Side-chain changes in a minibinder against a DUF4253 domain-containing protein

The target is a DUF4253 domain-containing protein from Actinomycetes: MISATQVVERSGERGPMPLLTLDEFFEGNTDEESLAPNQWGYGRPPLAVLAAQLRAIERRADVRWVRVQLHPETIDMEVLAAEAVAVCTTADEASCAAWTEGWAAGGVLPGLVDTFRDVPEVPAEASVWSVVWD

The starting minibinder is: MRKFLGEEYAAENAFRYLKRRVERFGAREEDWEDIVEYYYNRVYYRYKGELPPPELARRVVRRAIELLRRSQ

Folding the sequences together gives this model.
Amino acid sequence: MISATQVVERSGERGPMPLLTLDEFFEGNTDEESLAPNQWGYGRPPLAVLAAQLRAIERRADVRWVRVQLHPETIDMEVLAAEAVAVCTTADEASCAAWTEGWAAGGVLPGLVDTFRDVPEVPAEASVWSVVWD
Amino acid sequence: MRKFLGEEYAAENAFRYLKRRVERFGAREEDWEDIVEYYYNRVYYRYKGELPPPELARRVVRRAIELLRRSQ
């Protein structure tokens, strides 16, 4: 698990936060409120379940990459916080919604929810979709 | 599916956001309206590409705070 201090260091002087890999966000992370905290206790599955399902999505042949999109609260409150994940895939929006069924997410939106650094390349045949809780 | 565009759904999520800000970060009552309004405007803008109509925002803010008060 990356720390809020490491996020600040990678962001530089008021630059955008890094787009995090699943390992950077989830490995060693036991804080149920670090991802989609407003839905914890209201239908969001446990963090470990979300991590496993996201890794399964990342392994799909039609998925190029998966990343966690940090909330600015990470810097403001010095706690790791995220309310969206991003999937780069050749699949469509409806497929992304189906993959994330049961997550208590608010919706699937095109593109990233903010400007980030360390964004991997998006192949011409793929699009980025965000699964957004908030 | 974009559930957040439903007014009551949005109010429930705004209430949960506010509750967390109060319980974990000590948000003071004088700031509650601003906290909820910021949250709702931000998330609504994410889904719609524009800010909510002011009257809609006022309803959502009022409802979220009502929900918090009833939960205490």
């Amino acid at each position: 698990m990356i720390s809020a201090t490491q996020v600040v260091e990678r962001s530089g002087e008021r630059g955008p936060m890094p787009l995090l890999t699943l390992d950077e966000f989830f490995e060693g992370n036991t804080d149920e409120e670090s991802l989609a905290p407003n839905q914890w206790g209201y239908g969001r599955p446990p963090l470990a379940v979300l991590a496993a399902q996201l890794r399964a999505i990342e392994r799909r042949a039609d998925v190029r990459w998966v990343r966690v999109q940090l909330h600015p609260e990470t810097i403001d409150m010095e706690v790791l916080a995220a309310e969206a994940v991003a999937v780069c895939t050749t699949a469509d929006e409806a497929s992304c919604a189906a993959w994330t069924e049961g997550w208590a997410a608010g919706g699937v939106l095109p593109g990233l929810v903010d400007t980030f650094r360390d964004v991997p390349e998006v192949p011409a045949e793929a699009s980025v979709w965000s699964v957004v809780w908030d | 599916m974009r559930k957040f565009l439903g007014e009551e759904y949005a109010a429930e999520n705004a209430f949960r956001y506010l509750k967390r800000r109060v319980e974990r970060f000590g948000a003071r009552e004088e700031d509650w309206e601003d906290i909820v309004e910021y949250y709702y405007n931000r998330v609504y803008y994410r889904y719609k590409g524009e800010l909510p109509p002011p009257e809609l925002a006022r309803r959502v803010v009022r409802r979220a705070i009502e929900l918090l008060r009833r939960s205490q």

All structures and binding outcomes described here are computed predictions, and none has been measured.

In trial 1, were the binder to take on p.Tyr17Ile + p.Arg20His, the predicted result would be a loss of binding relative to the parent, meaning the best design so far. The binder's first helix gives up a phenol ring and a positive charge. Neither design can be placed reliably on the target, so contacts cannot explain the loss.

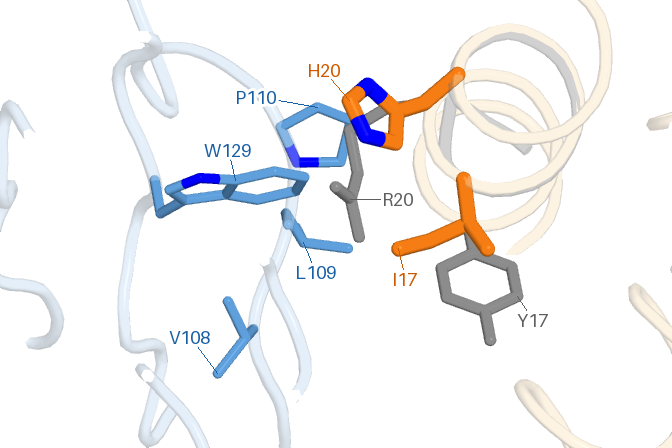
The changes p.Tyr17Ile + p.Arg20His near target Val108, Leu109 and Trp129, with the old binder laid onto the new pose, old side chains gray, new ones orange and target residues blue. Here and below, any dashes link polar atoms that lie close in one sampled model; the text counts only contacts that most of the models share.

In trial 2, the p.Arg20Asp + p.Phe25Tyr variant's affinity is estimated to be lower than the parent's. The first helix has a charge reversed and gains a hydroxyl. Added negative charge may suit this acidic target poorly, but the binding geometry remains uncertain.

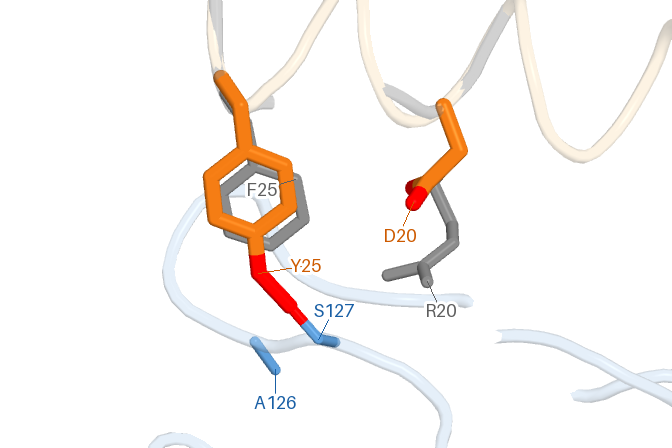
The changes p.Arg20Asp + p.Phe25Tyr near target Ala126 and Ser127, with the old binder overlaid on the new pose.

With p.Arg24Met + p.Val43Asp in trial 3, the binder is predicted to hold the target less firmly. Both changes make it less positive, and aspartate is a poor helix former. Either effect could matter, though there is no dependable pose to consult.

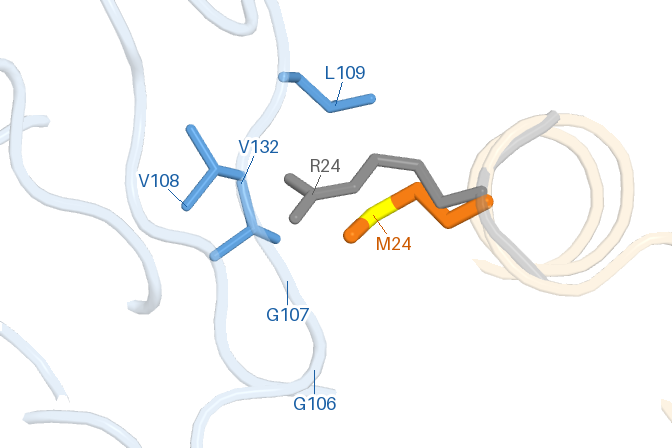
The change p.Arg24Met near target Gly106, Leu109 and Val132, with the old binder overlaid on the new pose.

In trial 4, p.Arg16Phe + p.Arg46Ser yields a binder expected to grip less firmly than the parent. The first and second helices each lose an arginine, which may reduce attraction to the target. The binder's placement is still unresolved.

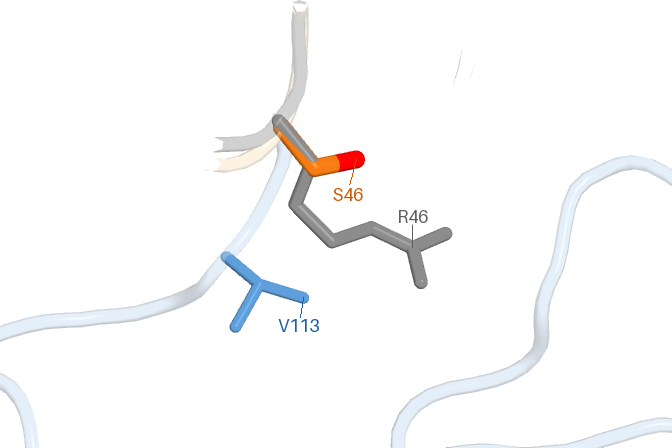
The change p.Arg46Ser near target Val113, with the old binder overlaid on the new pose.

Under p.Tyr9Met in trial 5, the modelled interface becomes weaker. A flexible thioether replaces an aromatic side chain in the first helix, but no trustworthy contacts show why this hurts.

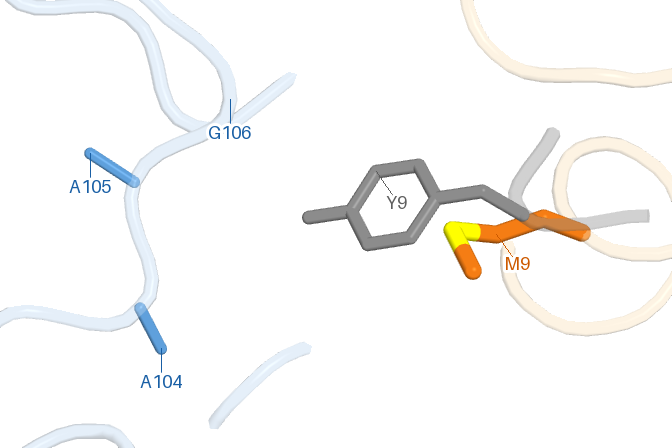
The change p.Tyr9Met with target Ala104, Ala105 and Gly106.

Following p.Lys3Arg + p.Ala27Val in trial 6, the complex is predicted to stay about as stable as before. Both loop changes are conservative, and the binder still finds no definite position. The starting design remains the parent.

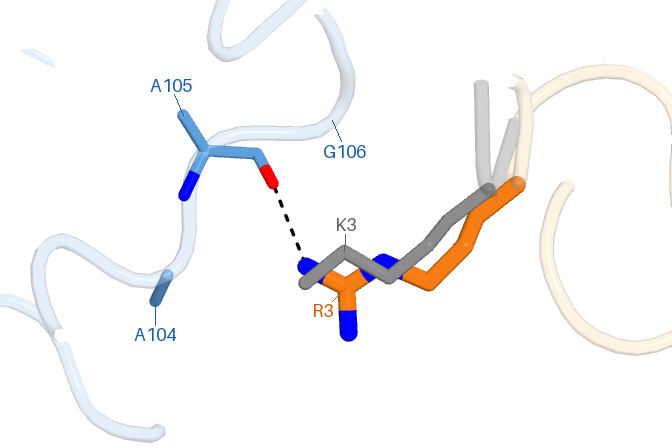
The change p.Lys3Arg with target Ala104, Ala105 and Gly106.

In trial 7, were the binder to take on p.Met1Pro + p.Tyr39Glu, predicted binding would be essentially unchanged. This variant can be placed, with binder Pro1 grazing target Gly106. Binder Glu39 forms a hydrogen bond with target His71 but lies near target Glu83, so repulsion may offset the gain. Neither change is kept.

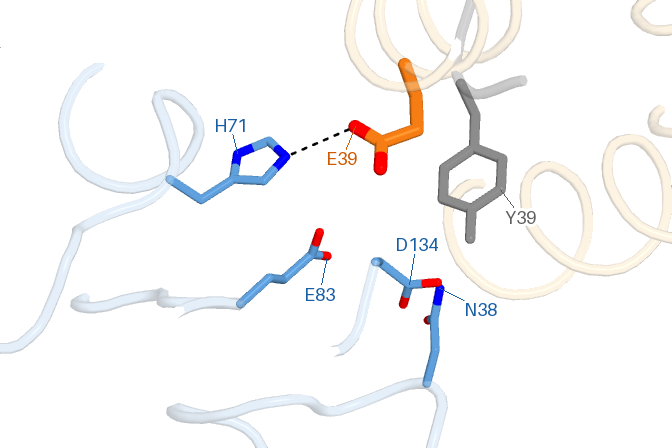
The change p.Tyr39Glu with target Asn38, His71, Glu83 and Asp134.

In trial 8, the p.Arg2Tyr + p.Arg24Lys variant's affinity is estimated to be higher than the parent's. Where the parent has no settled pose, the variant rests its loop residue Tyr2 against target Leu109, while Lys24 in its first helix forms a salt bridge with target Glu33. An aromatic ring offers leucine a broad nonpolar face, and lysine complements the carboxylate. The credit cannot be divided between the changes, and both pass into the new parent.

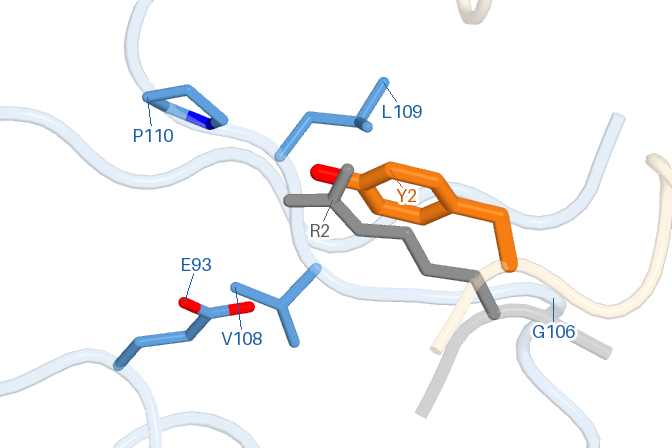
The change p.Arg2Tyr with target Gly106, Val108, Leu109 and Pro110.

With p.Tyr2Phe in trial 9, the binder is predicted to hold the target less firmly. Without its hydroxyl, the ring still meets target Leu109 and also contacts Gly107, but interactions shift around target Asp134. There, binder Arg46 trades a salt bridge for packing and a hydrogen bond to the backbone, binder Tyr47 loses its hydrogen bond, and binder Tyr39 moves its bond off the backbone to another part of the residue. The cost may therefore be indirect, perhaps through the lost salt bridge.

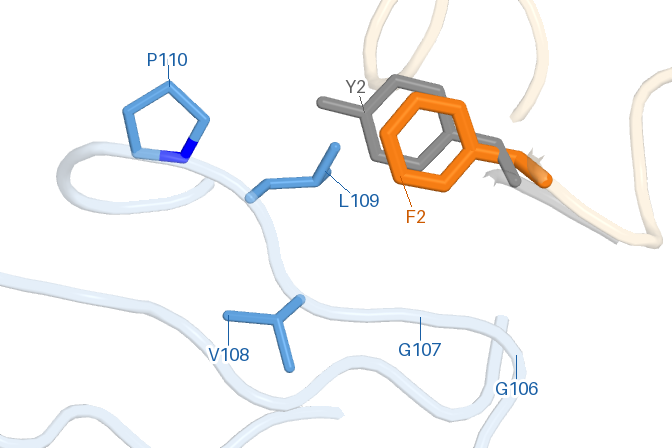
The change p.Tyr2Phe with target Gly107, Val108 and Leu109.

In trial 10, p.Tyr17Phe + p.Arg42Leu yields a binder expected to grip less firmly than the parent. Binder Tyr17 only brushes target Asn38, His71 and Glu73, and phenylalanine retains the light contact with Asn38. Binder Arg42, in the second helix, lies against target Pro72 and forms a salt bridge with Glu83, whereas the shorter, uncharged leucine makes no lasting contact. That loss is the likelier cause, although it is not tested alone.

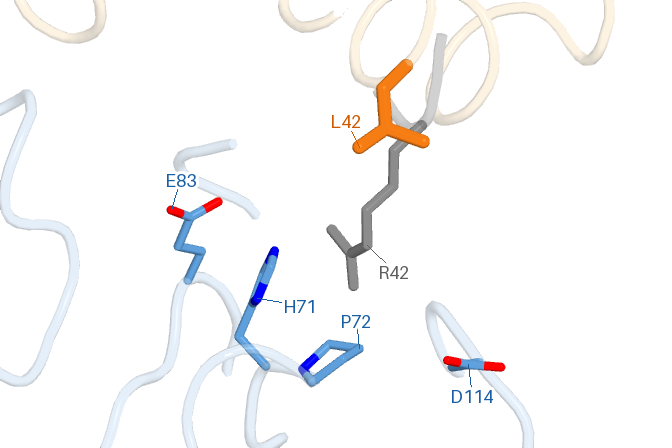
The change p.Arg42Leu with target His71, Pro72, Glu83 and Asp114.

Under p.Arg16Lys in trial 11, the modelled interface becomes weaker. Arg16, in the parent's first helix, lies against target Asn38 and Tyr42, while the lysine variant has no reliable pose. Since the charge is preserved, the site probably depends on arginine's reach or its flat guanidinium group, which packs well against amides and aromatic rings.

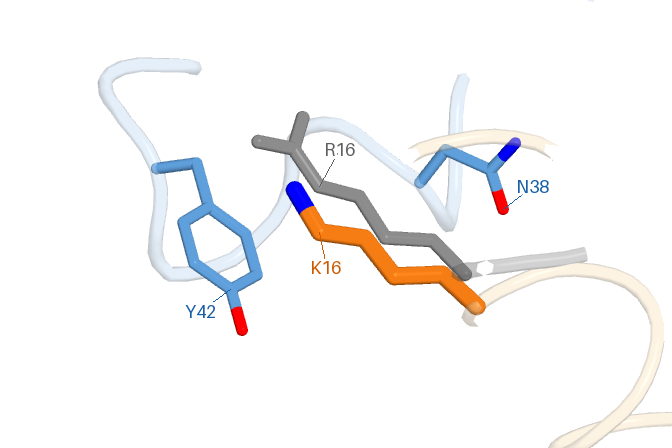
The change p.Arg16Lys with target Asn38 and Tyr42.

Owing to p.Lys24His + p.Tyr47Ile in trial 12, the complex is predicted to weaken. In the parent, Lys24 pairs with target Glu33, and Tyr47 of the second helix contacts target Leu109 and Asp134, hydrogen bonding to the latter. Histidine is mostly neutral and isoleucine has neither ring nor hydroxyl, so both sites may suffer. The variant's own contacts are uncertain.

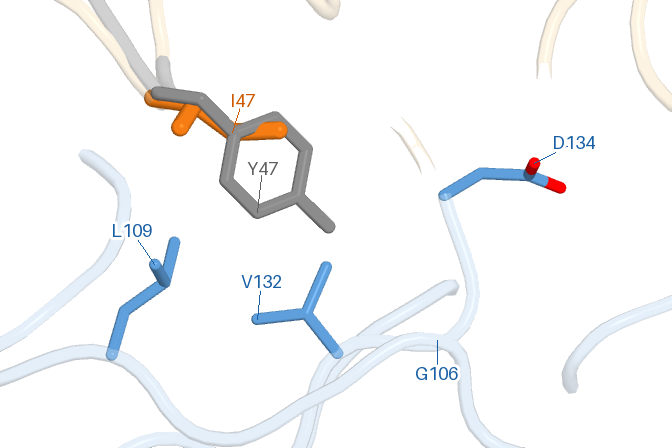
The change p.Tyr47Ile with target Leu109, Val132 and Asp134.

In trial 13, were the binder to take on p.Lys24Ala + p.Tyr39Ile, the predicted result would be a large loss of binding. Alanine cannot form the salt bridge to target Glu33, and isoleucine cannot replace the hydrogen bond from binder Tyr39 to the backbone of target Asp134. Removing polar anchors from both helices may explain why the pose is no longer well defined.

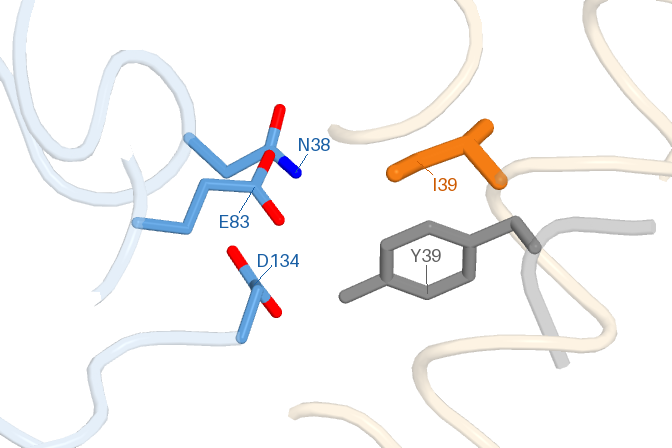
The change p.Tyr39Ile with target Asn38, Glu83 and Asp134.

In trial 14, the p.Arg16Phe variant's affinity is estimated to be far lower than the parent's. The packing of binder Arg16 against target Asn38 and Tyr42 gives way to an uncertain placement. Phenylalanine is flat but lacks charge and hydrogen bond donors, so flatness alone seems insufficient here.

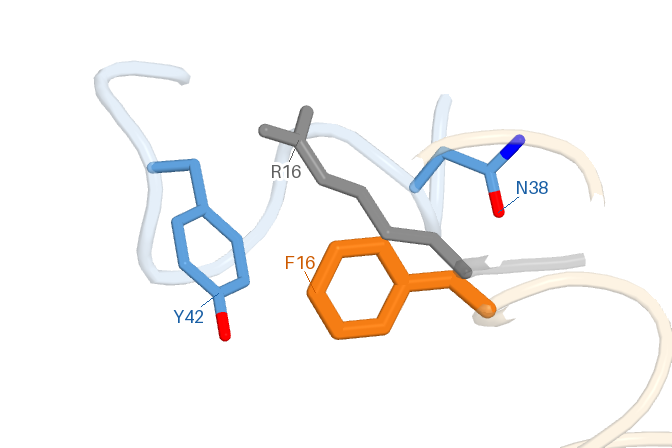
The change p.Arg16Phe with target Asn38 and Tyr42.

With p.Lys3Met + p.Phe4Leu in trial 15, the binder is predicted to hold the target less firmly. In the parent's opening loop, Lys3 hydrogen bonds to the backbone of target Ala105 and lies against Gly106, bonding to it backbone to backbone, while binder Phe4 rests on target Asp134. Methionine could keep a main-chain bond, so the missing amine or aromatic ring is more suspect. The variant cannot be placed well enough to tell.

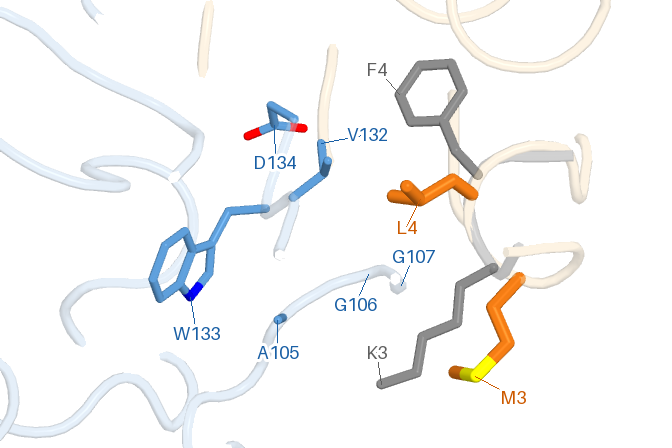
The changes p.Lys3Met + p.Phe4Leu with target Ala105, Gly106, Trp133 and Asp134.

In trial 16, p.Arg16Ser yields a binder expected to grip far less firmly than the parent. Serine is probably too short to span target Asn38 and Tyr42, and no clear pose emerges. Taken with lysine and phenylalanine, it suggests that this position needs length, shape and charge together, since keeping a long cationic side chain costs the least.

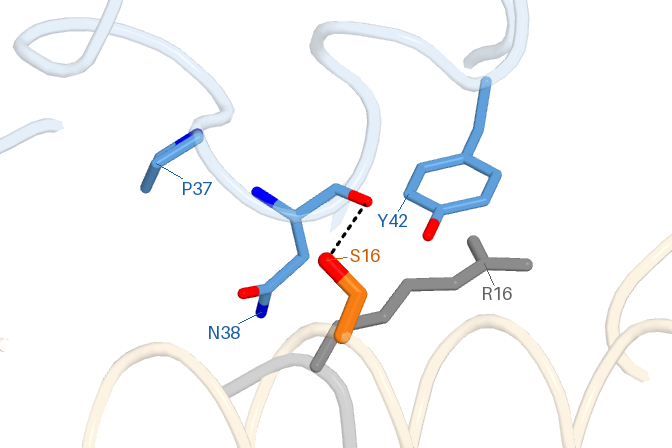
The change p.Arg16Ser with target Pro37, Asn38 and Tyr42.

Under p.Lys24Arg + p.Arg42Tyr in trial 17, the modelled interface becomes weaker. The restored arginine at binder position 24 could in principle pair with target Glu33, but tyrosine at position 42 cannot sustain the salt bridge to target Glu83. This agrees with trial 10, though the pose is doubtful and the reversion may also contribute.

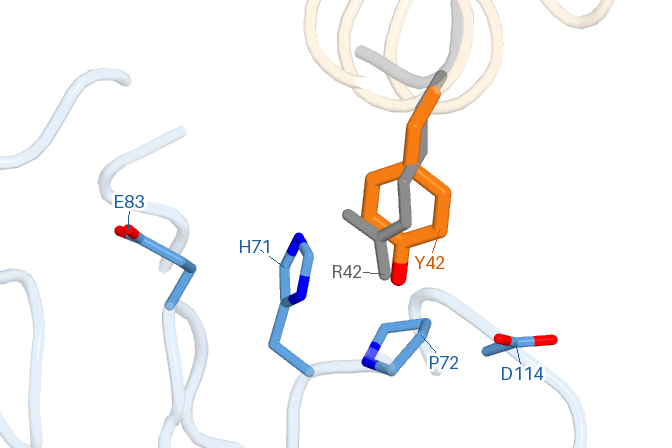
The change p.Arg42Tyr with target His71, Pro72, Glu83 and Asp114.

Owing to p.Arg20Ser + p.Arg46Thr in trial 18, the complex is predicted to weaken greatly. The parent's Arg20 rests on target Pro37 and pairs with Glu73. Its Arg46 bridges target Glu83 and Asp134 while lying against Leu109, Val113 and Val132. Short, neutral side chains presumably supply neither the ion pairs nor the packing, and the variant has no dependable placement.

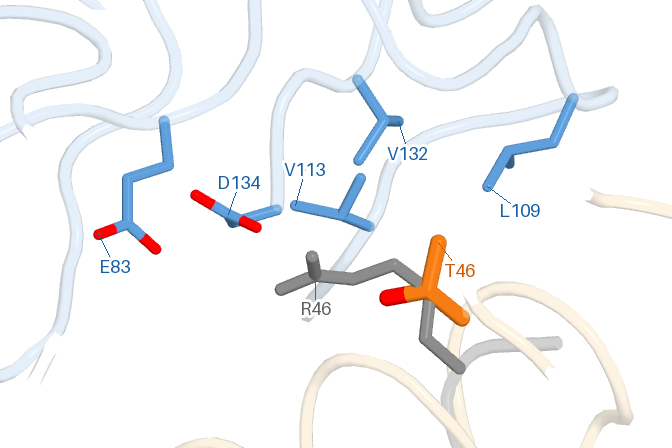
The change p.Arg46Thr with target Glu83, Leu109, Val113, Val132 and Asp134.

In trial 19, were the binder to take on p.Glu50Arg, the predicted result would be a large improvement in binding. Neither side chain at this loop position touches the target consistently, so direct contacts do not explain it. The charge reversal may instead improve longer-range attraction to the acidic target. Elsewhere, the backbone of binder Asn13 gains a hydrogen bond to target Asn38, and binder Tyr47 gains packing against target Val132 while losing its bond to Asp134. Binder Lys3 loses its bond to target Ala105, and binder Tyr39 again bonds to target Asp134 away from the backbone. The same hydrogen bond shifts at Tyr39 and Tyr47 accompany a loss in trial 9, so they are unlikely to decide either outcome. The change is kept.

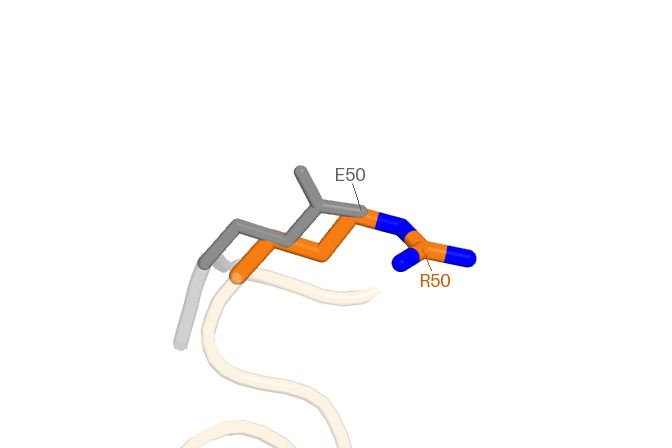
The change p.Glu50Arg, with no target residue close enough to be drawn.

The best design carries p.Arg2Tyr + p.Arg24Lys + p.Glu50Arg. It has a confidently modelled interface and is predicted to bind far better than the starting design.

Its sequence is: MYKFLGEEYAAENAFRYLKRRVEKFGAREEDWEDIVEYYYNRVYYRYKGRLPPPELARRVVRRAIELLRRSQ

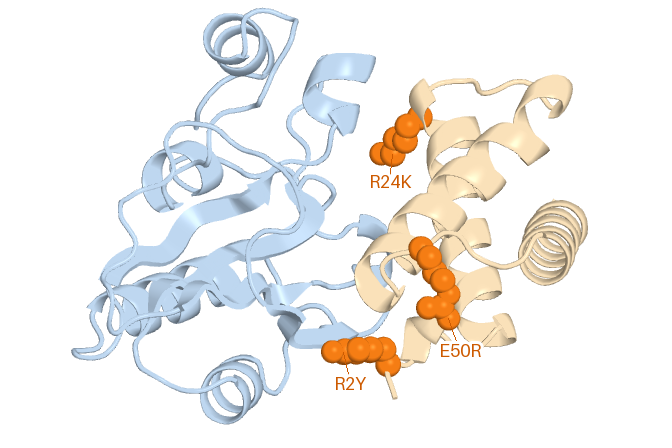
The whole final complex, with the target pale blue, the binder pale orange and the side chains that differ from the start as orange spheres.

For this target, the predictions favor long, positively charged side chains presented from two helices. On the binder's first helix, Arg20 and Lys24 pair with target Glu73 and Glu33, respectively. On the second, Arg42 pairs with target Glu83 and Asp114, and Arg46 with target Glu83 and Asp134. Support for these positions comes from contacts and paired changes. Single changes give more direct support for arginine at binder position 16, against target Asn38 and Tyr42, and for arginine over glutamate at binder position 50, outside the contact surface.

The predictions also favor aromatic side chains around these charges. Binder Tyr2, preferred to phenylalanine, covers target Gly107 and Leu109. Binder Phe4, Tyr39 and Tyr47 join Val43 around target Asp134, and binder Phe25 lies against target Glu73, Met77 and Val79. Hydrogen bonds from binder Asn13, Arg16, Tyr17 and Tyr39 converge on target Asn38. The changes to avoid, by these predictions, are shortening or neutralizing the basic side chains at the interface, making the binder more acidic at their expense, and exchanging the contacting rings for aliphatic groups. Even lysine for arginine at position 16 carries a predicted cost.